# Editing a minibinder against a PPPDE domain-containing protein

The target is a PPPDE domain-containing protein from Herpotrichiellaceae.

Target sequence: MAMMTVYEVQYTRLPAFHAAIYIQRDEAGGLLYHAVGSGVAGFQYEACATKRPQKTRSFYRMWPKGRVAVQDLPRVDLICQEVPVPRVQMVSGVHIQRDCRHWVYEALKDLRAAGVLQEISQKQ

Starting binder sequence: MDLEKMTSEELLELLDELEKSDKHSEEDKQQIRLLKKAVRNAGKNISSELIDYIAFYYSYFVQ

Backbone model:
């Protein structure tokens, strides 16, 4: 079973970081899944091809978050499309601002719950 | 750590630790301060939504 590593990637975009889900497909790069925009302009979901994030000038950091089977790759986009884009929310009387990093956290959680994102083995 | 089992006092202590962390920007510290206010407002009625927001910032602390 062919598996691909799933990462959270962050890029510097002043005044804050931009975050995305990245799936490495080959040596040249892979696919990005992210909420694009801002709290002021609104966010929109986007999935696109990209070169390896480390080769992007604004690259800041990345972490492995799990693995996905090649046959499940189409399900990643389908699940991410259903994750609500970030918005301001009132929680217990306080306005809390969500951004693309919160979107990534929620998308990864949904991918795990669906059985699409598998844990990285703790045994090596 | 199971945040769903924590009291509001324990959650406030955790949020204080997260606010002191060098892993969070000033913008994130502002959100953490807002989360402290939300926990105080909720008292014993902490929602799963509020827990999810706290867990987001906690995940960066333990990485």
């Amino acid at each position: 079973m062919a598996m691909m590593t799933v990462y959270e990637v962050q890029y510097t975009r002043l005044p804050a970081f931009h975050a995305a889900i990245y799936i490495q497909r080959d040596e040249a790069g892979g696919l990005l899944y992210h909420a694009v925009g801002s709290g002021v302009a609104g966010f929109q979901y986007e999935a696109c091809a990209t070169k390896r994030p480390q080769k992007t000038r604004s690259f800041y950091r990345m972490w492995p978050k799990g693995r996905v089977a090649v046959q499940d790759l189409p399900r990643v986009d389908l699940i991410c499309q259903e994750v609500p884009v970030p918005r301001v929310q009132m929680v217990s009387g306080v306005h809390i601002q969500r951004d693309c990093r919160h979107w990534v956290y929620e998308a990864l959680k949904d991918l795990r719950a669906a059985g699409v994102l598998q844990e990285i083995s703790q045994k090596q | 750590m199971d945040l769903e089992k924590m009291t509001s006092e324990e959650l406030l202590e955790l949020l204080d630790e997260l606010e002191k962390s060098d892993k969070h920007s000033e913008e994130d510290k502002q959100q953490i301060r807002l989360l402290k206010k939300a926990v105080r407002n909720a008292g014993k009625n902490i929602s799963s939504e509020l827990i999810d927001y706290i867990a987001f910032y906690y995940s960066y602390f333990v990485q």

Every complex here is a computed model, and every binding outcome is a prediction rather than a measurement.

## 1. L35Q, D52E and Y60R

The binder edits L35Q, D52E and Y60R leave the modelled interaction essentially unchanged. In binder helix 2, Q35 only grazes target I96, where leucine sat snugly. In helix 3, E52 preserves the salt bridge to target K109. Loop residue Y60 gives up hydrogen bonds to target E8 and Q10, and its replacement brings positive charge near target R61 and R101. New packing between binder A55 and target Y105 may offset these apparent costs. The starting design remains the running best.

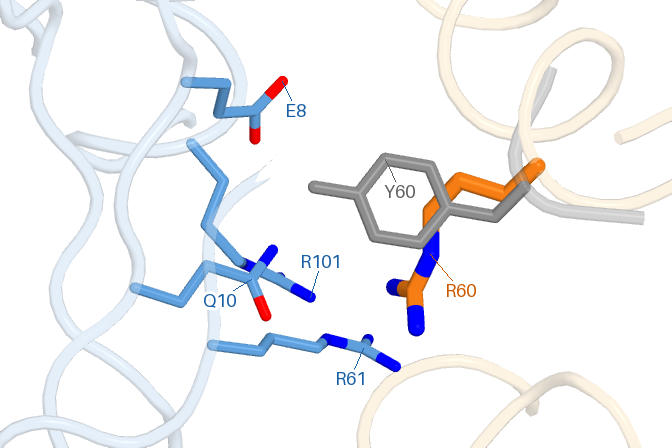
Y60R near target E8, Q10, R61 and R101, with the old side chain gray, the new one orange and target residues blue. The close-ups each come from a single predicted structure, whose polar contacts are dashed; the text counts only contacts that most of the models share.

## 2. K37Q and Y53L

With K37Q and Y53L, the modelled interaction gets stronger. Binder position 37 rests against target V94 before and after. In helix 3, Y53 hydrogen-bonds to target Q89 and lies against V91, I96, R98 and H102, whereas leucine keeps only the aliphatic partners V91 and I96. A compact nonpolar side chain may suit that patch better, although K37Q could also contribute. Both edits enter the running best.

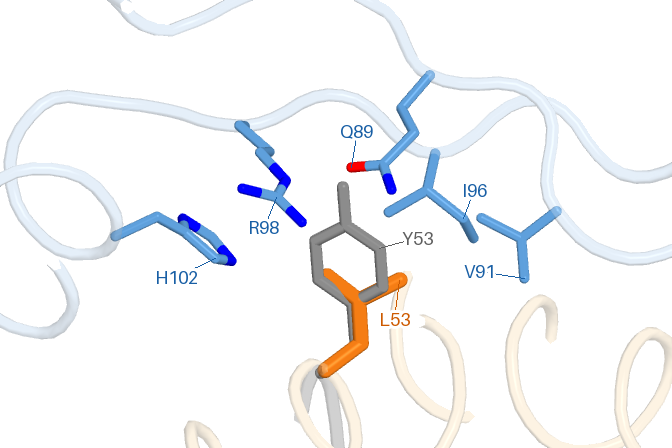
Y53L among target Q89, V91, I96, R98 and H102.

## 3. L34K and S48K

L34K and S48K make no appreciable difference to the modelled interaction. Binder K34 covers target V94 and I96 as leucine did, plausibly using the hydrocarbon stretch of its side chain. Binder S48 has no consistent partner, while K48 approaches the similarly charged target K109 without an evident net penalty. The running best stays as it is.

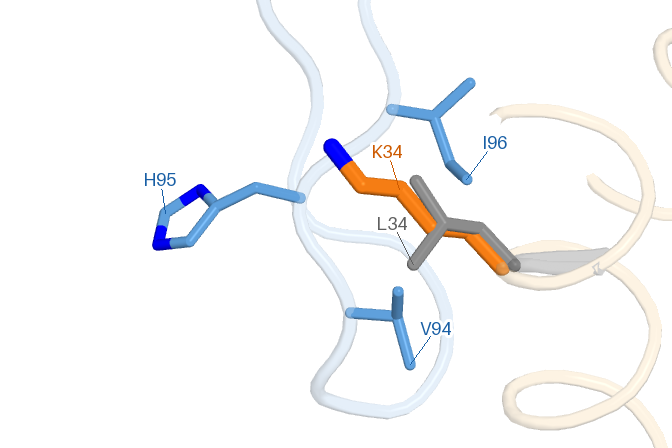
L34K beside target V94, H95 and I96.

## 4. Q31N, L50M and A55S

Combining Q31N, L50M and A55S weakens the modelled interaction. Binder positions 31 and 55 make only glancing contact either way. The clearer change is at 50 in helix 3, where leucine leans on target V91 but methionine merely brushes S92. Binder L53 also loses target I96, though binder A38 gains V91. Looser hydrophobic packing along helix 3 is a plausible cause, and the edits are dropped.

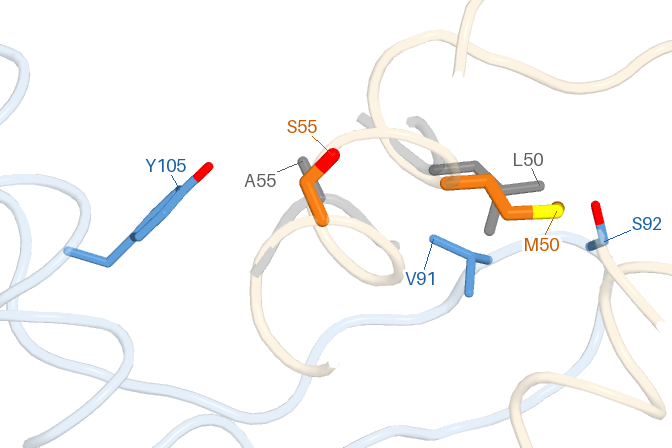
L50M and A55S with target V91, S92 and Y105.

## 5. L34M, E49R and F56Y

The mutant carrying L34M, E49R and F56Y has a weaker modelled interaction. Binder M34 holds target V94 but lets go of I96. R49 retains the hydrogen bond to target Q89, yet loses V91 and places a positive charge near R98. Y56 meets target R101, H102 and Y105 just as phenylalanine does. Lost packing, repulsion or the added hydroxyl could each be responsible, and none of the edits is kept.

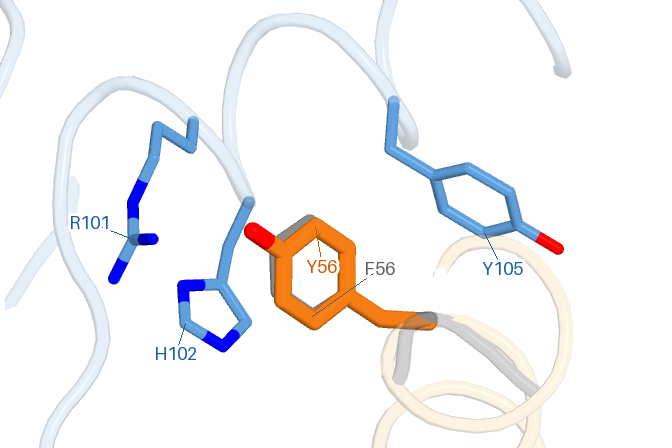
F56Y against target R101, H102 and Y105.

## 6. Q30E, L34K and F61P

Q30E, L34K and F61P together strengthen the modelled interaction. Binder position 30 has no lasting contact in either form, and K34 keeps target V94 while losing I96. In the loop after helix 3, P61 lightly touches target R61, where phenylalanine had no regular partner, and binder Y60 settles against target R101. Proline restricts the backbone and may help position this loop, but its effect is not isolated. This mutant becomes the running best.

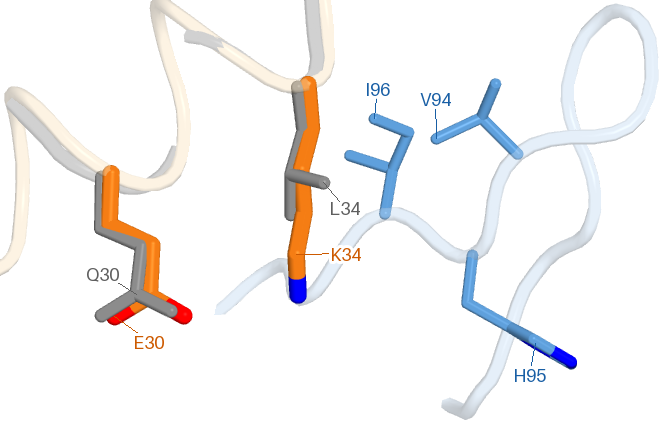
L34K and Q30E with target V94, H95 and I96.

## 7. D28E and Q37N

After D28E and Q37N, the modelled interaction is weaker. Both helix 2 edits preserve chemistry and alter length. The longer E28 still forms a salt bridge with target R101, while the shorter N37 scarcely reaches target V94, which glutamine covers. Reduced reach at 37 or extra flexibility at 28 may explain the decline. Neither edit carries forward.

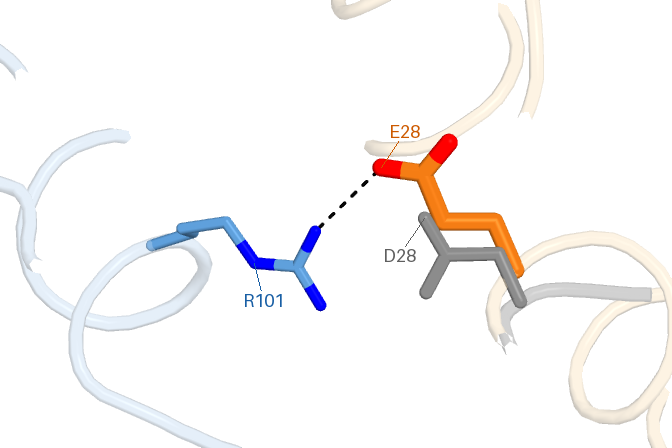
D28E next to target R101.

## 8. K34I and Y60E

K34I paired with Y60E gives a weaker modelled interaction. Binder I34 adds target I96 to the existing V94 contact. E60 keeps a hydrogen bond to target Q10, but gives up tyrosine's packing against R101 and sets a negative charge near E8. Binder Q31 also loses its hydrogen bond to the target Q97 backbone, and binder A38 parts from V94. These costs seem to outweigh the added packing, and the running best stands.

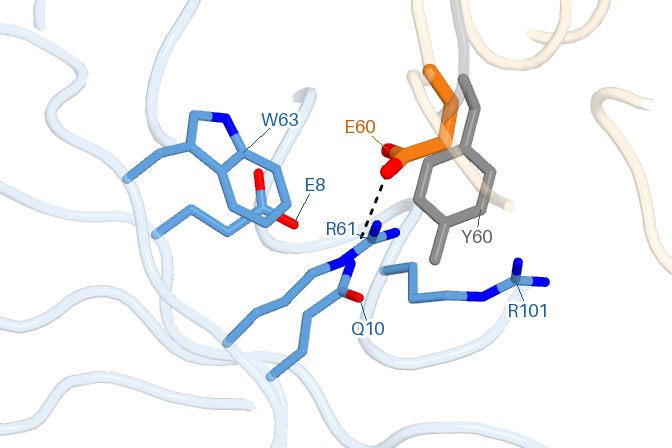
Binder Y60E with target E8, Q10, R61, W63 and R101.

## 9. L35P, L53N and A55D

With L35P, L53N and A55D, the modelled interaction becomes far weaker. The mutant cannot be placed reliably on the target, so its contacts are unknown. In the running best, L35 meets target I96, L53 meets V91, I96 and R98, and A55 skims Y105. Proline may disrupt helix 2, while the other edits make nonpolar positions on helix 3 polar. All are discarded.

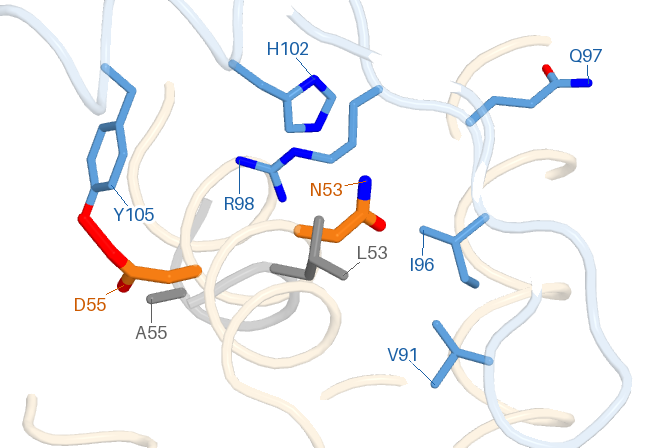
L53N and A55D with target V91, I96, Q97, R98, H102 and Y105.

## 10. D52A, L53K and F56Y

D52A, L53K and F56Y sharply weaken the modelled interaction. No trustworthy bound arrangement emerges, leaving only the old contacts as a guide. Alanine cannot make binder D52's salt bridge to target K109. Lysine at 53 would bring charge to target V91 and I96, close to the positive R98, and Y56 would add a hydroxyl near target R101, H102 and Y105. Their separate effects are unresolved, and the running best is retained.

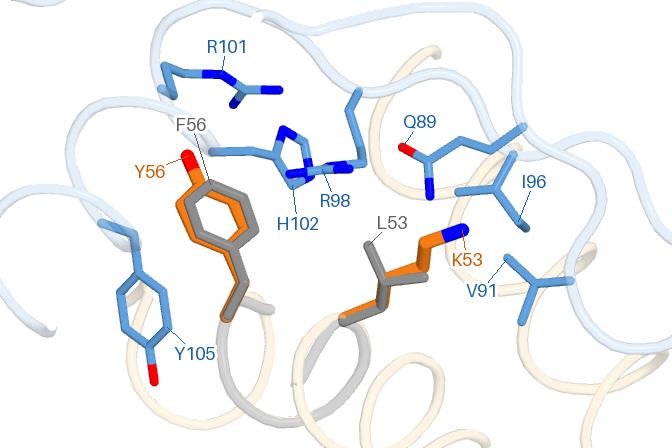
F56Y and L53K, with the mutant overlaid on the earlier design's pose, near target Q89, V91, I96, R98, R101, H102 and Y105.

## 11. L53K, Y57F and P61A

For L53K, Y57F and P61A, the result is a much weaker modelled interaction. Binder K53 hydrogen-bonds to target Q89, but abandons V91 and I96 and lies against the like-charged R98. F57 lacks the hydroxyl with which tyrosine bonds to target H102. A61 loses the light touch on target R61, and binder Y60 comes away from R101. The new hydrogen bond apparently cannot repay these losses, and the mutant is set aside.

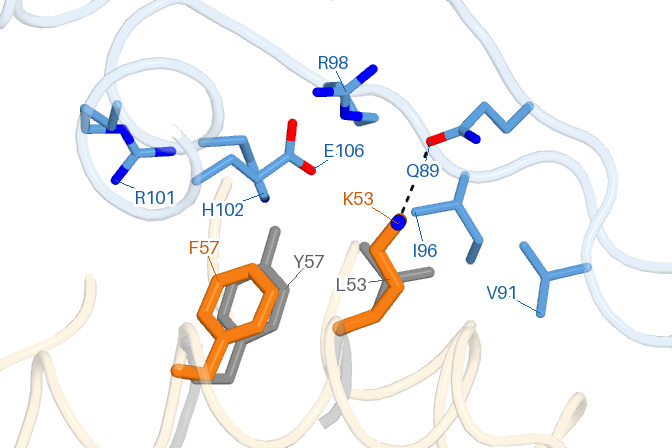
L53K and Y57F among target Q89, V91, I96, R98, R101, H102 and E106.

## 12. H24F, S48K and E49P

Introducing H24F, S48K and E49P makes the modelled interaction stronger. Binder loop position 24 has no persistent contact before or after, and K48 comes near the positive target K109. P49 only brushes target Q89 and V91, replacing glutamate's hydrogen bond and packing. Binder K34 gains target I96 as binder L50 loosens from V91. These contacts do not explain the gain, although proline can suit the beginning of a helix. All three edits join the running best.

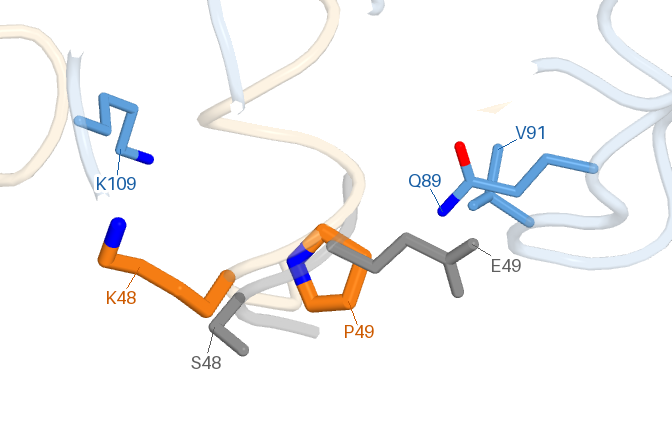
E49P and S48K with target Q89, V91 and K109.

## 13. F56Y and S59A

F56Y and S59A leave the modelled interaction far weaker. Binder Y56 retains target R101, H102 and Y105, A59 sits more closely against Y105 than serine does, and binder L50 regains target V91. Nothing in these contacts accounts for so large a drop. Burying the tyrosine hydroxyl without a partner is one possibility, but S59A cannot be excluded. Neither edit is kept.

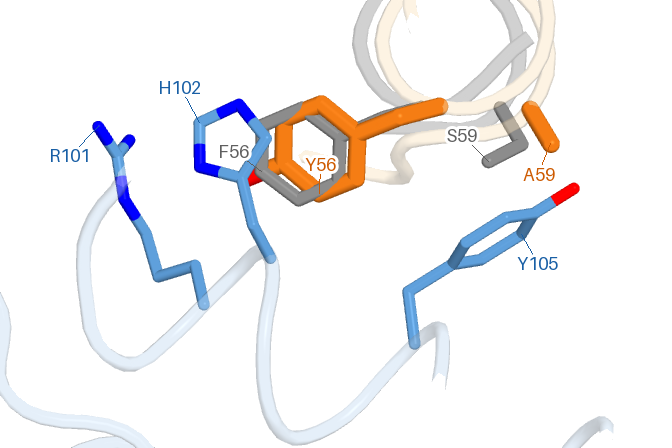
F56Y and S59A beside target R101, H102 and Y105.

## 14. L53I, F56Y and Y57F

The helix 3 edits L53I, F56Y and Y57F weaken the modelled interaction. Isoleucine branches nearer the backbone than leucine, and here exchanges target V91 for H102 while keeping I96 and R98. Binder position 56 keeps its partners, F57 loses the hydrogen bond to target H102, and binder Q31 eases off target Q97. Altered shape and hydroxyl placement may both matter. The running best is unchanged.

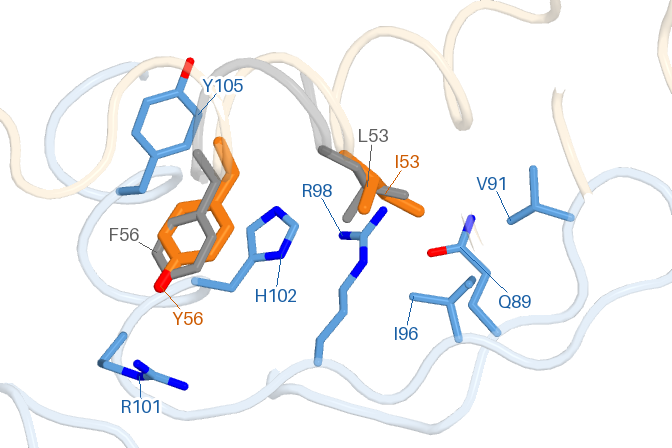
L53I and F56Y among target Q89, V91, I96, R98, R101, H102 and Y105.

## 15. E27L, A42I and P49L

With E27L, A42I and P49L, the modelled interaction gets weaker. Binder L27 loses glutamate's faint contact with target P15. I42 and L49 turn light contacts into closer packing against target S92 and V91, respectively. Binder L50 also gains V91, but L53 loses it. The added bulk may shift L53 from its seat, which would show how extra packing in one place can cost it in another. The edits are dropped.

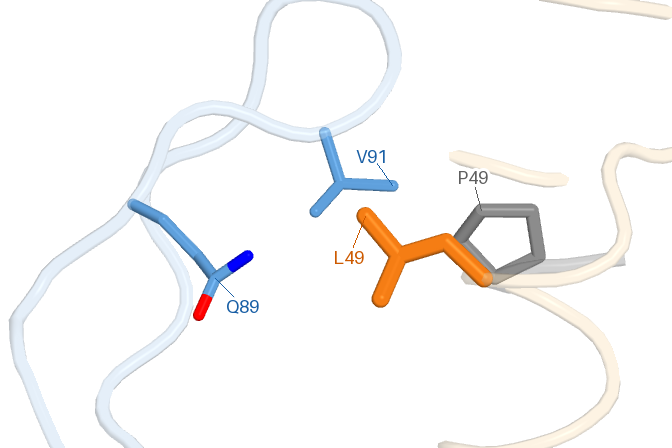
P49L near target Q89 and V91.

## 16. L35S, L50F and Q63R

L35S, L50F and Q63R greatly weaken the modelled interaction. The mutant's placement is too uncertain to assign contacts. Serine removes the hydrophobic side chain that binder position 35 presents to target I96, and phenylalanine may crowd target V91 and S92, which L50 only grazes. The terminal binder Q63 has just marginal contact with target Y60 and R61, so its edit seems a less likely cause. The running best stands.

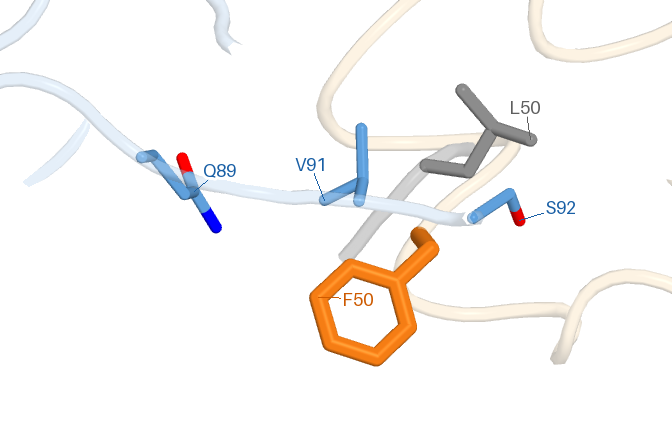
L50F, with the mutant superimposed on the earlier design's pose, near target Q89, V91 and S92.

## 17. N41D and P61K

The pair N41D and P61K yields a weaker modelled interaction. Binder N41 nestles against target S92 and hydrogen-bonds to its backbone. Aspartate, which lacks the amide donor, only skims S92 and V94. Binder P61, which rests against target R61 and W63 in the running best, gives way to a lysine with no stable partner. Gains elsewhere, including a hydrogen bond from binder Q63 to target K65, appear insufficient, and the mutant is not adopted.

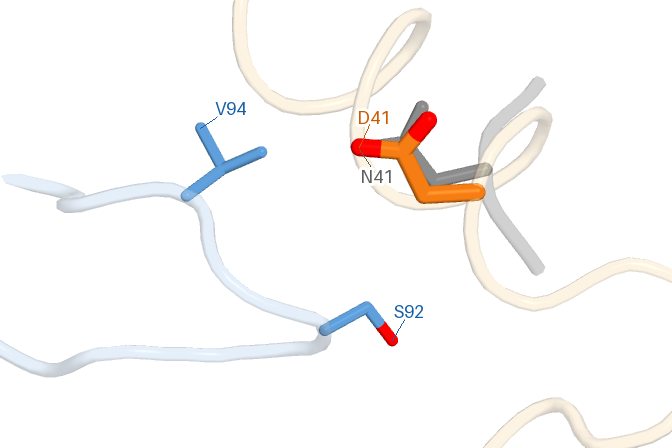
N41D beside target S92 and V94.

## 18. A42L, L53Q and V62N

A42L, L53Q and V62N make the modelled interaction much weaker. Binder Q53 hydrogen-bonds to target R98 but forfeits leucine's packing against V91, I96 and R98. L42 moves into closer contact with target S92 while binder N41 loses its packing there, and position 62 stays peripheral. The result fits a preference for a nonpolar residue at 53, though the edits are not separated. None carries forward.

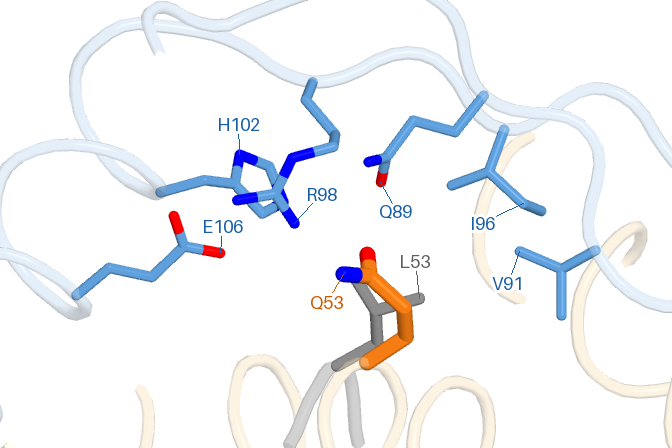
L53Q among target Q89, V91, I96, R98, H102 and E106.

## 19. A38Y, S59F and P61L

After A38Y, S59F and P61L, the modelled interaction is far weaker. The small binder A38 fits against target V91 and V94, whereas tyrosine meets S92 and V94. Binder Q31 loses its packing with target Q97, and K34 with V94 and I96, suggesting that the large ring pushes helix 2 away. F59 gains closer contact with target Y105, but L61 loses R61 and W63. The running best is retained.

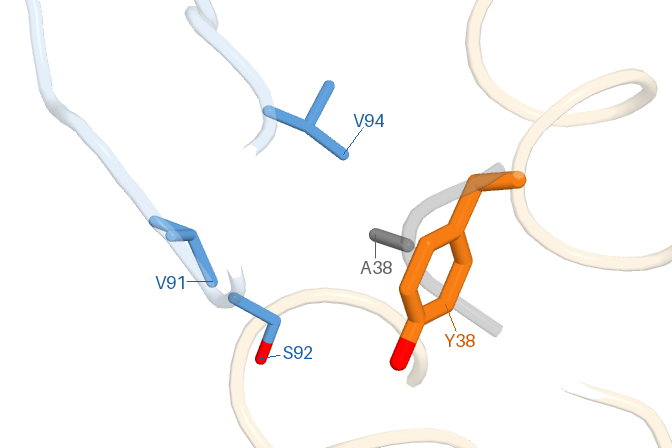
A38Y with target V91, S92 and V94.

## The overall best design

Mutant 12 is the overall best, with a confidently predicted interface and a modelled interaction far stronger than that of the starting design. It carries K37Q and Y53L from mutant 2, Q30E, L34K and F61P from mutant 6, and its own H24F, S48K and E49P.

Final binder sequence: MDLEKMTSEELLELLDELEKSDKFSEEDKEQIRKLKQAVRNAGKNISKPLIDLIAFYYSYPVQ

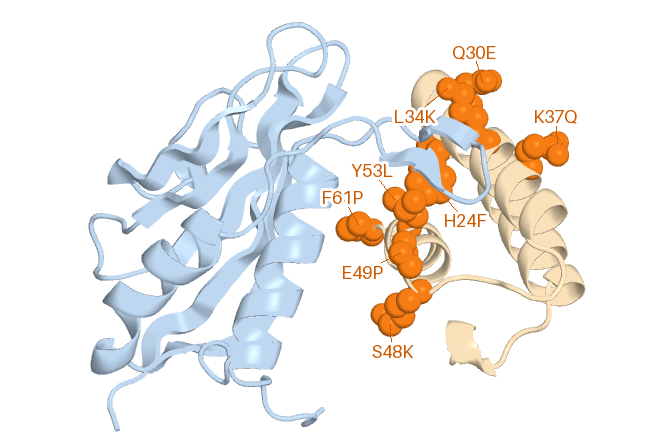
The whole final complex, with the target pale blue, the binder pale orange and side chains that differ from the start as orange spheres.

## What this target wants from a binder

The predictions favor closely fitted nonpolar contact with target V91, V94 and I96. The binder supplies it through leucines at 35 and 53, a small alanine at 38, and the long side chains of K34 and Q37. Alongside, phenylalanine at 56 lies against target R101, H102 and Y105, while binder Y60 and P61 extend the contact over target R101, R61 and W63.

Polar contacts surround this core in the favored model. The acidic binder residues D28 and D52 pair with target R101 and K109, the amides of Q31 and N41 bond to the target backbone at Q97 and S92, and Y57 bonds to target H102.

Because the edits come in groups, preferences at single positions remain inferences. The most consistent are against polar or charged residues at binder position 53 and tyrosine at 56, since every mutant carrying either has a weaker modelled interaction. More tentatively, the predictions disfavor proline or serine at 35, bulk at 38, 42 or 50, removal of the Y57 hydroxyl, and replacement of P61. They favor preserving the fit of the hydrophobic core over adding contacts at its expense.